# Designing a nanobody against the RRM domain of human RNA-binding protein 19

The target is the RRM domain of human probable RNA-binding protein 19.

Target sequence: HTVKLRGAPFNVTEKNVMEFLAPLKPVAIRIVRNAHGNKTGYIFVDFSNEEEVKQALKCNREYMGGRYIEVFREKN

Starting nanobody (VHH), numbered sequentially rather than by an antibody scheme: QLQLVESGGGLVQAGGSLRLSCTASGSTGPMGWFRQGPGKEREFVAYISRDGDGTYYADSVKGRFTISRDNAKNTLYLQMNSLKSEDTAVYYCAAKGLRGLAGTVWGKGTRVTVSS

Co-folded model of the target and the binder:
């Protein structure tokens, strides 16, 4: 039960992601880094159930800190 | 249902200051200010985390605008200093709810006009 976030600010923290997806409760947040260790703006978020994935998809095209964020269902 | 009401907009001369307020009908998560100028798309201005420990600003307002919040009053503020004509816009309050469905709640906006 995973979504992918695209467009996150390069200084993103797990707290920012939790706030963006409120009131949802992610079980894991995986901030993607490139080979140089720099954050890429991609984040994978795992939930415990499909209903939370459906709710997370409703945050598509909303803002995190002022960045326009896209939310996609990720196939696992 | 969460509702947001902005206030404090008005006419001000360039170089002047103005303070906007946004009162929420209940507790919120993160909050922010957005604005829409004449003939433009709505743009980000400032953002503050629920606890107030994280703030972010658009480059165009850094050093001139300060976002803050008072969670006891469910109120968001924007202190706007050194105003420029480019700051003329309708300013919108935005917030994430703590309960119910995910998504952003928006206010109706308050107009700020900066004259030279």
């Amino acid at each position: 039960h995973t979504v992918k976030l695209r467009g996150a600010p390069f200084n993103v923290t797990e707290k920012n992601v939790m706030e963006f997806l409120a009131p949802l409760k992610p079980v894991a947040i995986r901030i993607v880094r490139n080979a140089h260790g720099n954050k890429t703006g991609y984040i994978f978020v795992d939930f415990s159930n499909e209903e939370e994935v459906k709710q997370a998809l409703k945050c598509n095209r909303e803002y995190m800190g002022g960045r326009y964020i896209e939310v996609f269902r990720e196939k696992n | 249902q969460l509702q947001l009401v902005e206030s404090g907009g008005g006419l001000v001369q360039a170089g002047g200051s103005l303070r906007l307020s946004c009162t929420a009908s209940g507790s919120t998560g993160p909050m922010g200010w957005f604005r829409q100028g004449p003939g433009k798309e709505r743009e980000f201005v400032a953002y503050i985390s629920r606890d107030g420990d994280g703030t972010y600003y658009a480059d165009s307002v850094k050093g001139r605008f300060t976002i803050s919040r008072d969670n006891a009053k469910n109120t968001l503020y924007l202190q706007m200093n050194s105003l420029k004509s480019e700051d003329t816009a309708v300013y919108y309050c935005a917030a994430k709810g703590l309960r119910g469905l995910a998504g952003t709640v928006w206010g109706k906006g308050t107009r700020v006009t900066v004259s030279s």

Every structure and outcome here comes from computer prediction, and none has been measured at the bench.

## Design 1: T104N

Problem: Binder T104 lies in CDR3, the third binding loop. The starting design has no reliable placement on the target, so this residue's contacts are unknown. What does asparagine do here?

Solution: The change is strongly favored by the calculation, and this design becomes the current lead. N104 rests against target strand residue E62 and makes a backbone hydrogen bond to it. Threonine branches close to the backbone, so removing that branch may let the loop settle against the strand.

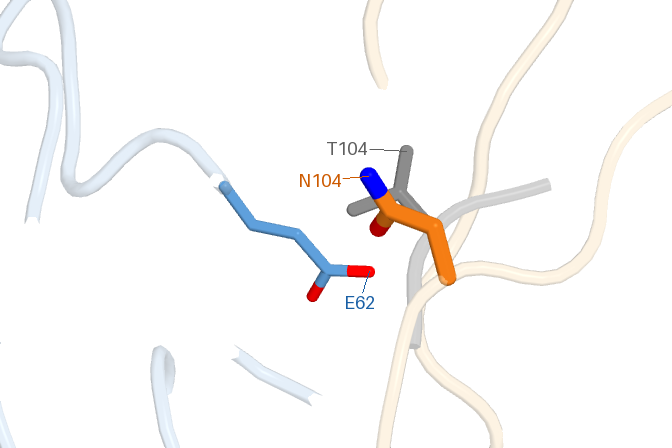
T104N beside target E62, with the old side chain in gray, the new one in orange and target residues in blue. Throughout, dashed lines are the polar contacts of just the one model drawn; the description keeps to bonds found in a majority of the models.

## Design 2: Y56K

Problem: Binder Y56, just past CDR2, lies against G65 and G66 in a target loop. How does lysine compare?

Solution: Predicted affinity decreases sharply, and the current lead stays. The nanobody no longer has a dependable docked position. Glycines leave their backbone exposed, and a flat ring probably covers that surface better than a flexible, charged chain.

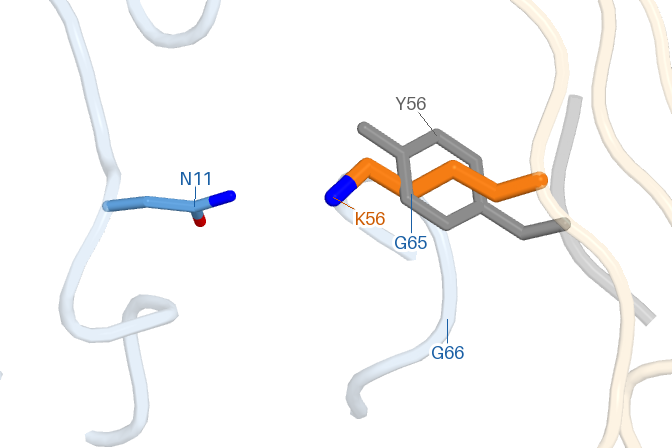
Y56K with target N11, G65 and G66.

## Design 3: K96R

Problem: At the base of CDR3, binder K96 touches target F20, hydrogen-bonds to its backbone and forms a salt bridge with target E62. What happens with arginine?

Solution: The swap is predicted to be very damaging, and the complex becomes uncertain. Positive charge alone is evidently not enough. Lysine's compact tip may fit between F20 and E62 in a way that arginine's broad one cannot.

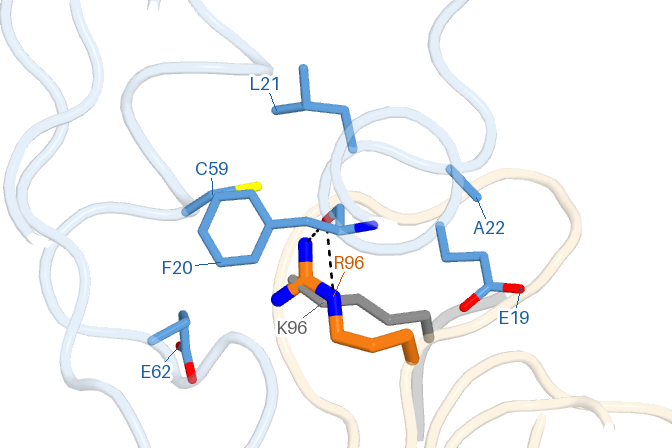
K96R among target residues including F20 and E62.

## Design 4: G100R and A102D

Problem: In CDR3, G100 grazes target P23, while A102 nestles against target L24 and Q55 and makes a backbone hydrogen bond to Q55. What do two charged replacements do?

Solution: Together they are predicted to impair binding severely, leaving no trustworthy pose. Aspartate may be costly to bury beside a leucine, and arginine may distort the loop, but this design cannot separate the two effects.

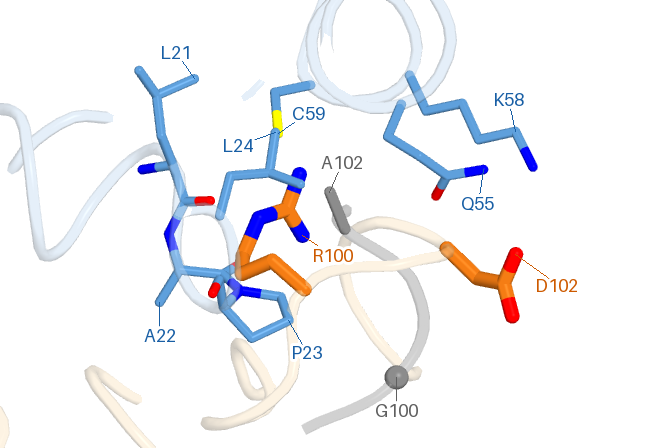
G100R and A102D laid onto the current lead's pose, near target P23, L24 and Q55.

## Design 5: G100Y

Problem: Binder G100 has no side chain and only brushes target P23. Aromatic rings often stack on proline, so how does tyrosine fare?

Solution: It is heavily disfavored by the calculation. Y100 makes no more than the same faint contact, and binder K96 loses its packing against target F20. That loss suggests the change shifts other parts of CDR3.

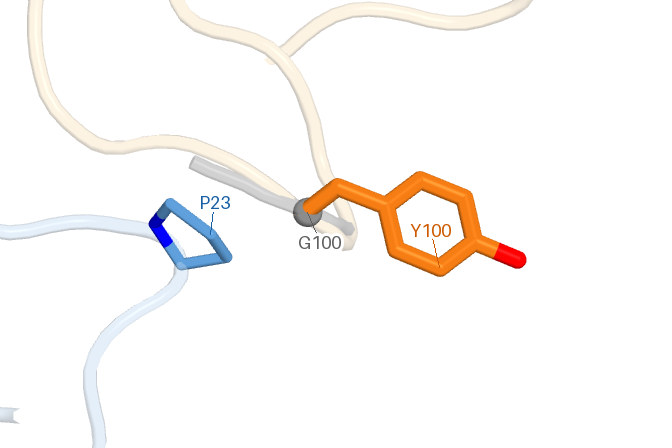
G100Y next to target P23.

## Design 6: Y47D

Problem: Binder Y47, at the entrance to CDR2, leans on target G65. What follows from a short, acidic side chain here?

Solution: Predicted affinity decreases, so the change is dropped. D47 still touches G65 and gains hydrogen bonds to the backbone of target G65 and G66. However, binder D51 now sits near the like-charged target E19, and binder K96 stops packing against target F20. These costs plausibly outweigh the new bonds.

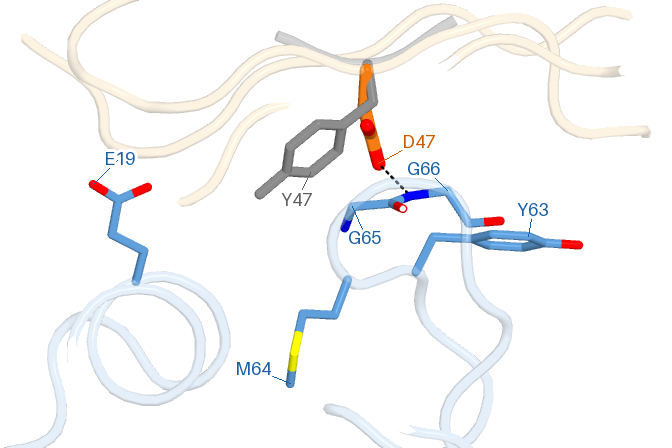
Y47D with target residues including E19, G65 and G66.

## Design 7: L101V and N104A

Problem: Binder L101 lightly touches target P23, Q55 and K58. Binder N104 meets target E62 through packing and a backbone hydrogen bond. What if both side chains shrink?

Solution: The pair is predicted to be tolerated, with no clear gain, and is not carried forward. V101 now presses against K58, while A104 loses the packing on E62 but keeps the hydrogen bond. The backbone bond may matter more than the asparagine side chain, though the two changes could also offset each other.

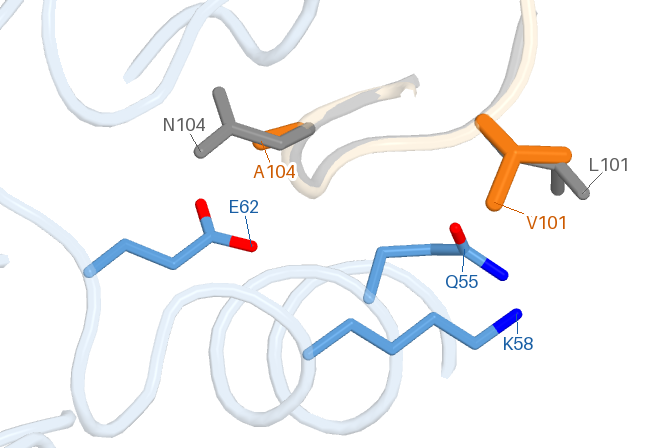
L101V and N104A with target Q55, K58 and E62.

## Design 8: Y56R

Problem: The ring of binder Y56 covers target G65 and G66. How does arginine, which ends in a flat, charged group, behave there?

Solution: Arginine is predicted to impair binding greatly, and no reliable arrangement of the two proteins emerges. As with lysine, a long, charged chain seems a poor substitute for an aromatic ring on this glycine pair.

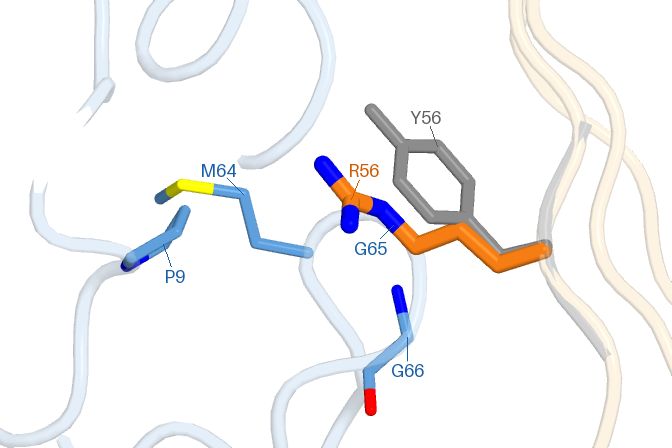
Y56R laid onto the current lead's pose, with target P9, M64, G65 and G66.

## Design 9: G100V and G103M

Problem: Binder G100 skims target P23, and binder G103 makes slight contact with target A22, K58, C59 and E62. What happens when both gain hydrophobic side chains?

Solution: Predicted affinity falls steeply, and the nanobody's placement becomes unclear. Position 103 may be too closely surrounded to hold methionine, or the loop may need glycine's unusual backbone freedom. Either change could be responsible.

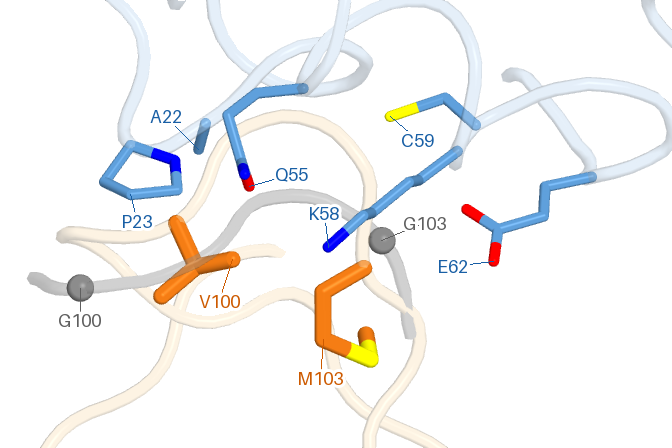
G100V and G103M laid onto the current lead's pose, near target A22, P23, K58 and C59.

## Design 10: Y56M and L98I

Problem: Binder Y56 sits on target G65 and G66, while L98 in CDR3 just reaches target P23. How do methionine and isoleucine compare?

Solution: The combination is strongly disfavored by the calculation and yields no convincing complex. L98I may contribute, but every replacement of Y56 so far has fared badly, which fits a need for the ring itself.

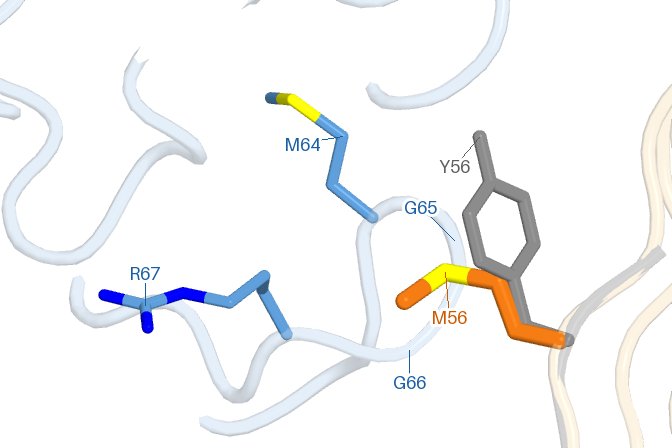
Y56M laid onto the current lead's pose, beside target M64, G65, G66 and R67.

## Design 11: Y47N

Problem: Binder Y47 rests against target G65. What does a small, neutral amide do in its place?

Solution: Asparagine is predicted to improve binding, and the current lead now carries Y47N along with T104N. N47 keeps the contact with G65 and adds a hydrogen bond to its backbone. Aspartate is almost the same shape and also bonds to this loop, yet is disfavored. The likely lesson is that a hydrogen bond helps here if it brings no extra negative charge toward target E19.

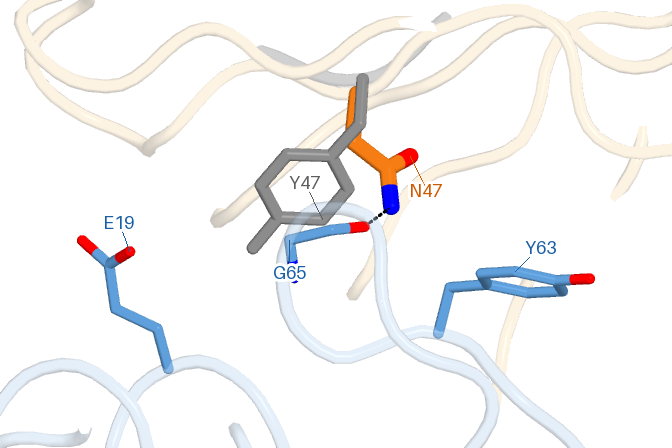
Y47N with target E19, Y63 and G65.

## Design 12: A102T and N104H

Problem: Binder A102 fits against target L24 and Q55, and binder N104 against target E62. Each also makes a backbone hydrogen bond. What is the effect of somewhat larger residues?

Solution: They are predicted to be highly damaging, and the binding pose is no longer well defined. Backbone bonds require a close approach, so added bulk at either position could push the loop away.

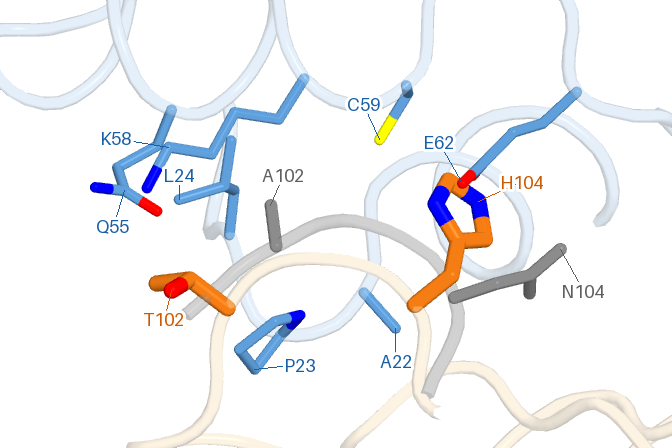
A102T and N104H laid onto the current lead's pose, near target L24, Q55 and E62.

## Design 13: L101V and G103S

Problem: Binder L101 brushes target P23, Q55 and K58, and binder G103 grazes target A22, K58, C59 and E62. How do valine and serine fare?

Solution: Predicted affinity decreases markedly. V101 keeps the same light contacts, but S103 reaches only K58 and E62, and binder A102 loses its backbone hydrogen bond to Q55. Because L101V is tolerated in design 7, although in a different setting, serine is the likelier cause. Even a small side chain at 103 may displace the loop.

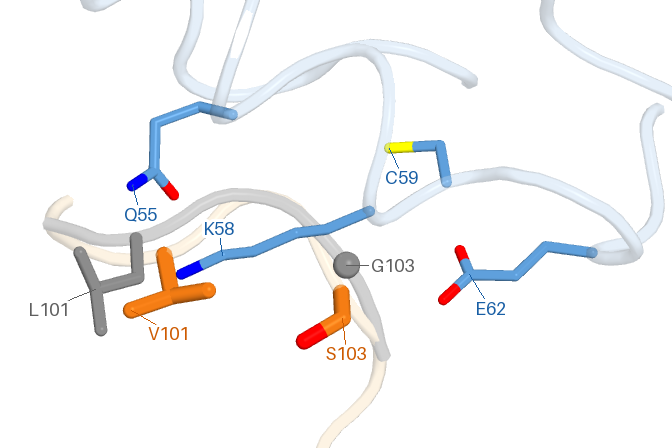
L101V and G103S with target Q55, K58, C59 and E62.

## Design 14: G100E

Problem: Binder G100 makes only a glancing contact with target P23. What does glutamate do here?

Solution: The calculation disfavors it by a wide margin. E100 touches P23 just as faintly, so the contacts do not explain the result.

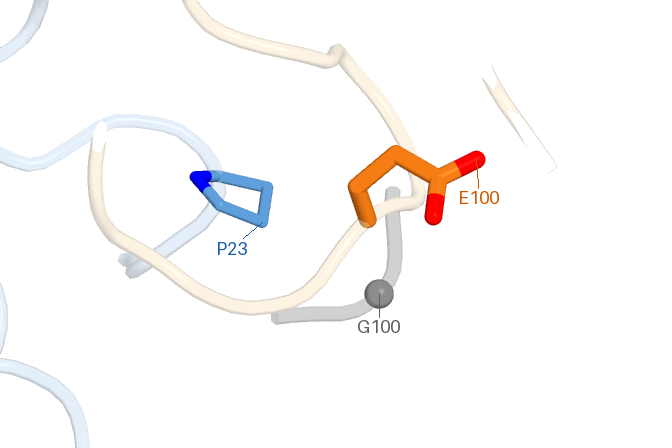
G100E beside target P23.

## Design 15: N104F

Problem: Binder N104 lies against target E62 and forms a backbone hydrogen bond with it. How does an aromatic ring compare?

Solution: Phenylalanine is predicted to impair binding substantially. Both interactions with E62 remain, so no lost contact accounts for this. A large, nonpolar ring may simply be ill suited to a spot beside a charged glutamate.

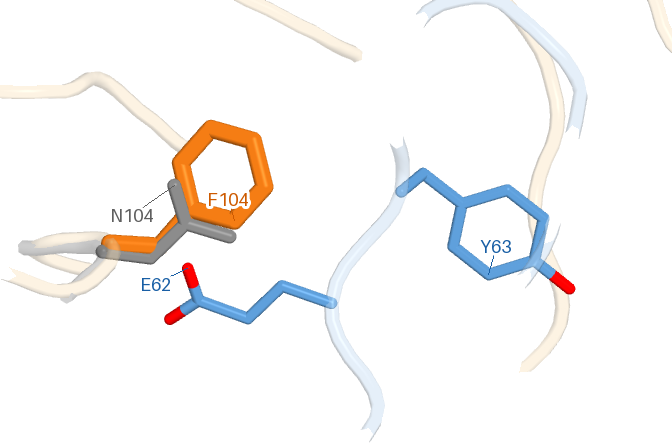
N104F with target E62 and Y63.

## Design 16: G100Y and G103L

Problem: Binder G100 and G103 make light contacts, the first with target P23 and the second with target A22, K58, C59 and E62. What do tyrosine and leucine bring?

Solution: This pair is predicted to be severely damaging, and the nanobody cannot be placed with confidence. G100Y is already strongly disfavored alone in design 5, and leucine may add crowding at 103.

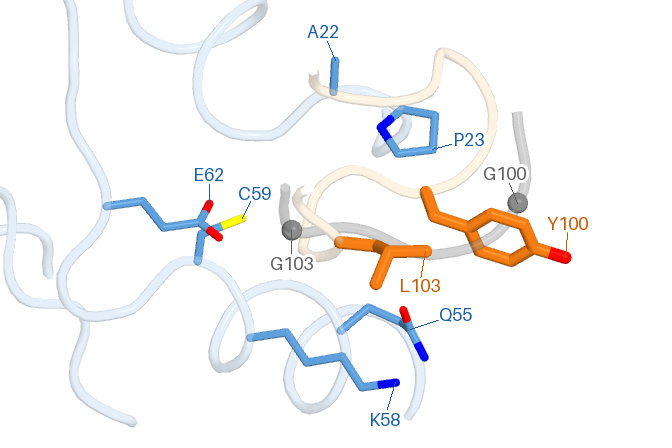
G100Y and G103L laid onto the current lead's pose, near target A22, P23, K58 and C59.

## Design 17: S49N and L101P

Problem: Binder S49, in CDR2, just reaches target E19, while binder L101 skims target P23, Q55 and K58. What happens with asparagine and proline?

Solution: The pair is predicted to be advantageous, and both changes join the current lead. N49 and P101 make the same slight contacts as their predecessors, which leaves the gain unexplained. Proline might hold CDR3 in a suitable shape, but neither change is tested alone, so neither can take the credit.

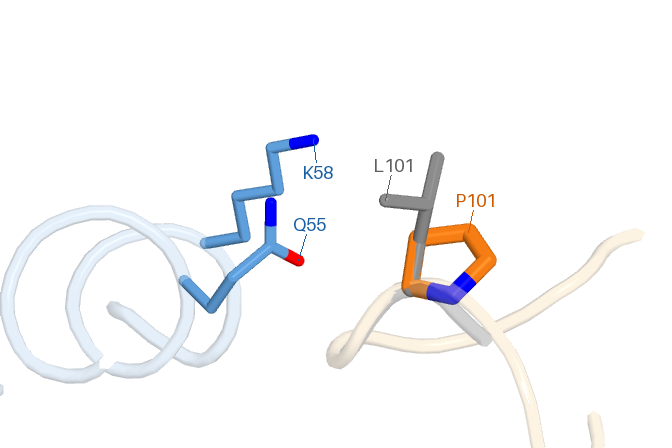
L101P with target Q55 and K58.

## Design 18: G100D

Problem: Binder G100, now followed by a proline, still grazes target P23. How does aspartate fare in this setting?

Solution: Predicted affinity drops sharply, no dependable pose remains, and the current lead stands. Acidic, basic, aromatic and aliphatic residues at 100 all appear in strongly disfavored designs, alone or with other changes. This suggests that glycine matters for the backbone shape it allows.

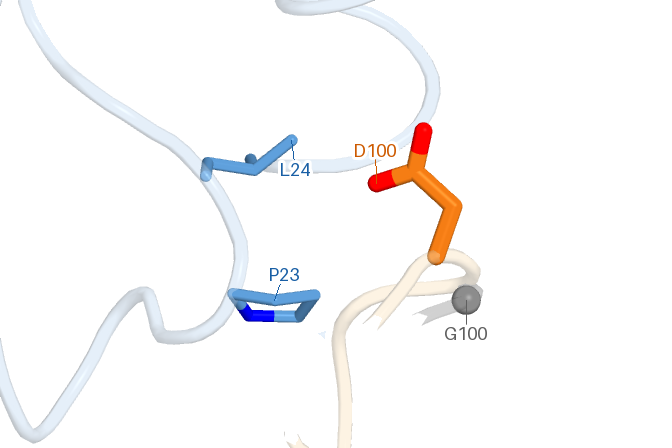
G100D near target P23 and L24.

## The final design: Y47N, S49N, L101P and T104N

Design 17 is the best overall, with a confidently modelled interface and far better predicted binding than the start.

Final sequence: QLQLVESGGGLVQAGGSLRLSCTASGSTGPMGWFRQGPGKEREFVANINRDGDGTYYADSVKGRFTISRDNAKNTLYLQMNSLKSEDTAVYYCAAKGLRGPAGNVWGKGTRVTVSS

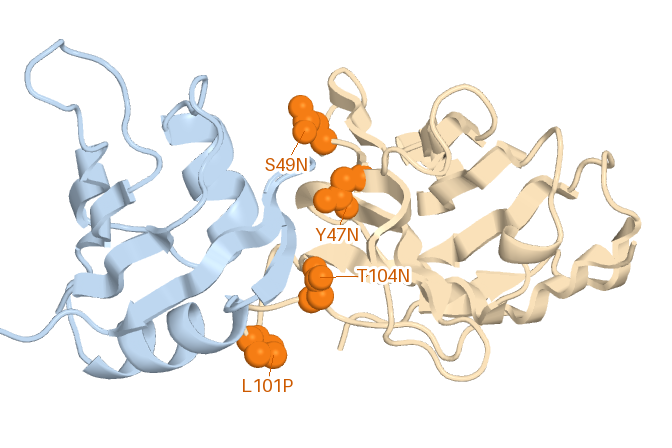
The whole final complex, with the target in pale blue, the binder in pale orange and side chains that differ from the start as orange spheres.

## What this target wants from a binder

The predictions favor a CDR3 that brings its backbone close to the target. Binder A102 packs against target L24 and Q55, and backbone hydrogen bonds link it to Q55 and binder N104 to target E62. Modest side chains suit these spots: alanine at 102, and asparagine or possibly alanine at 104. Lysine is preferred at binder position 96, where it bridges the backbone of target F20 and the charge of target E62.

On the target's G65 and G66 loop, the calculation favors an aromatic ring at binder position 56 and a neutral hydrogen-bonding group at 47. N49 and P101 are favored as a pair. In the final model, binder F34 and F44 also lie against target Y63, binder P30 meets target E19, and binder D51 forms a salt bridge with target K15, though no design tests these positions.

In the binder, the predictions argue against replacing G100 or G103, however little those glycines seem to touch. They also disfavor arginine at 96, negative charge at 47, flexible chains at 56, threonine or a bulky ring at 104 and, on the evidence of paired changes only, larger residues at 102.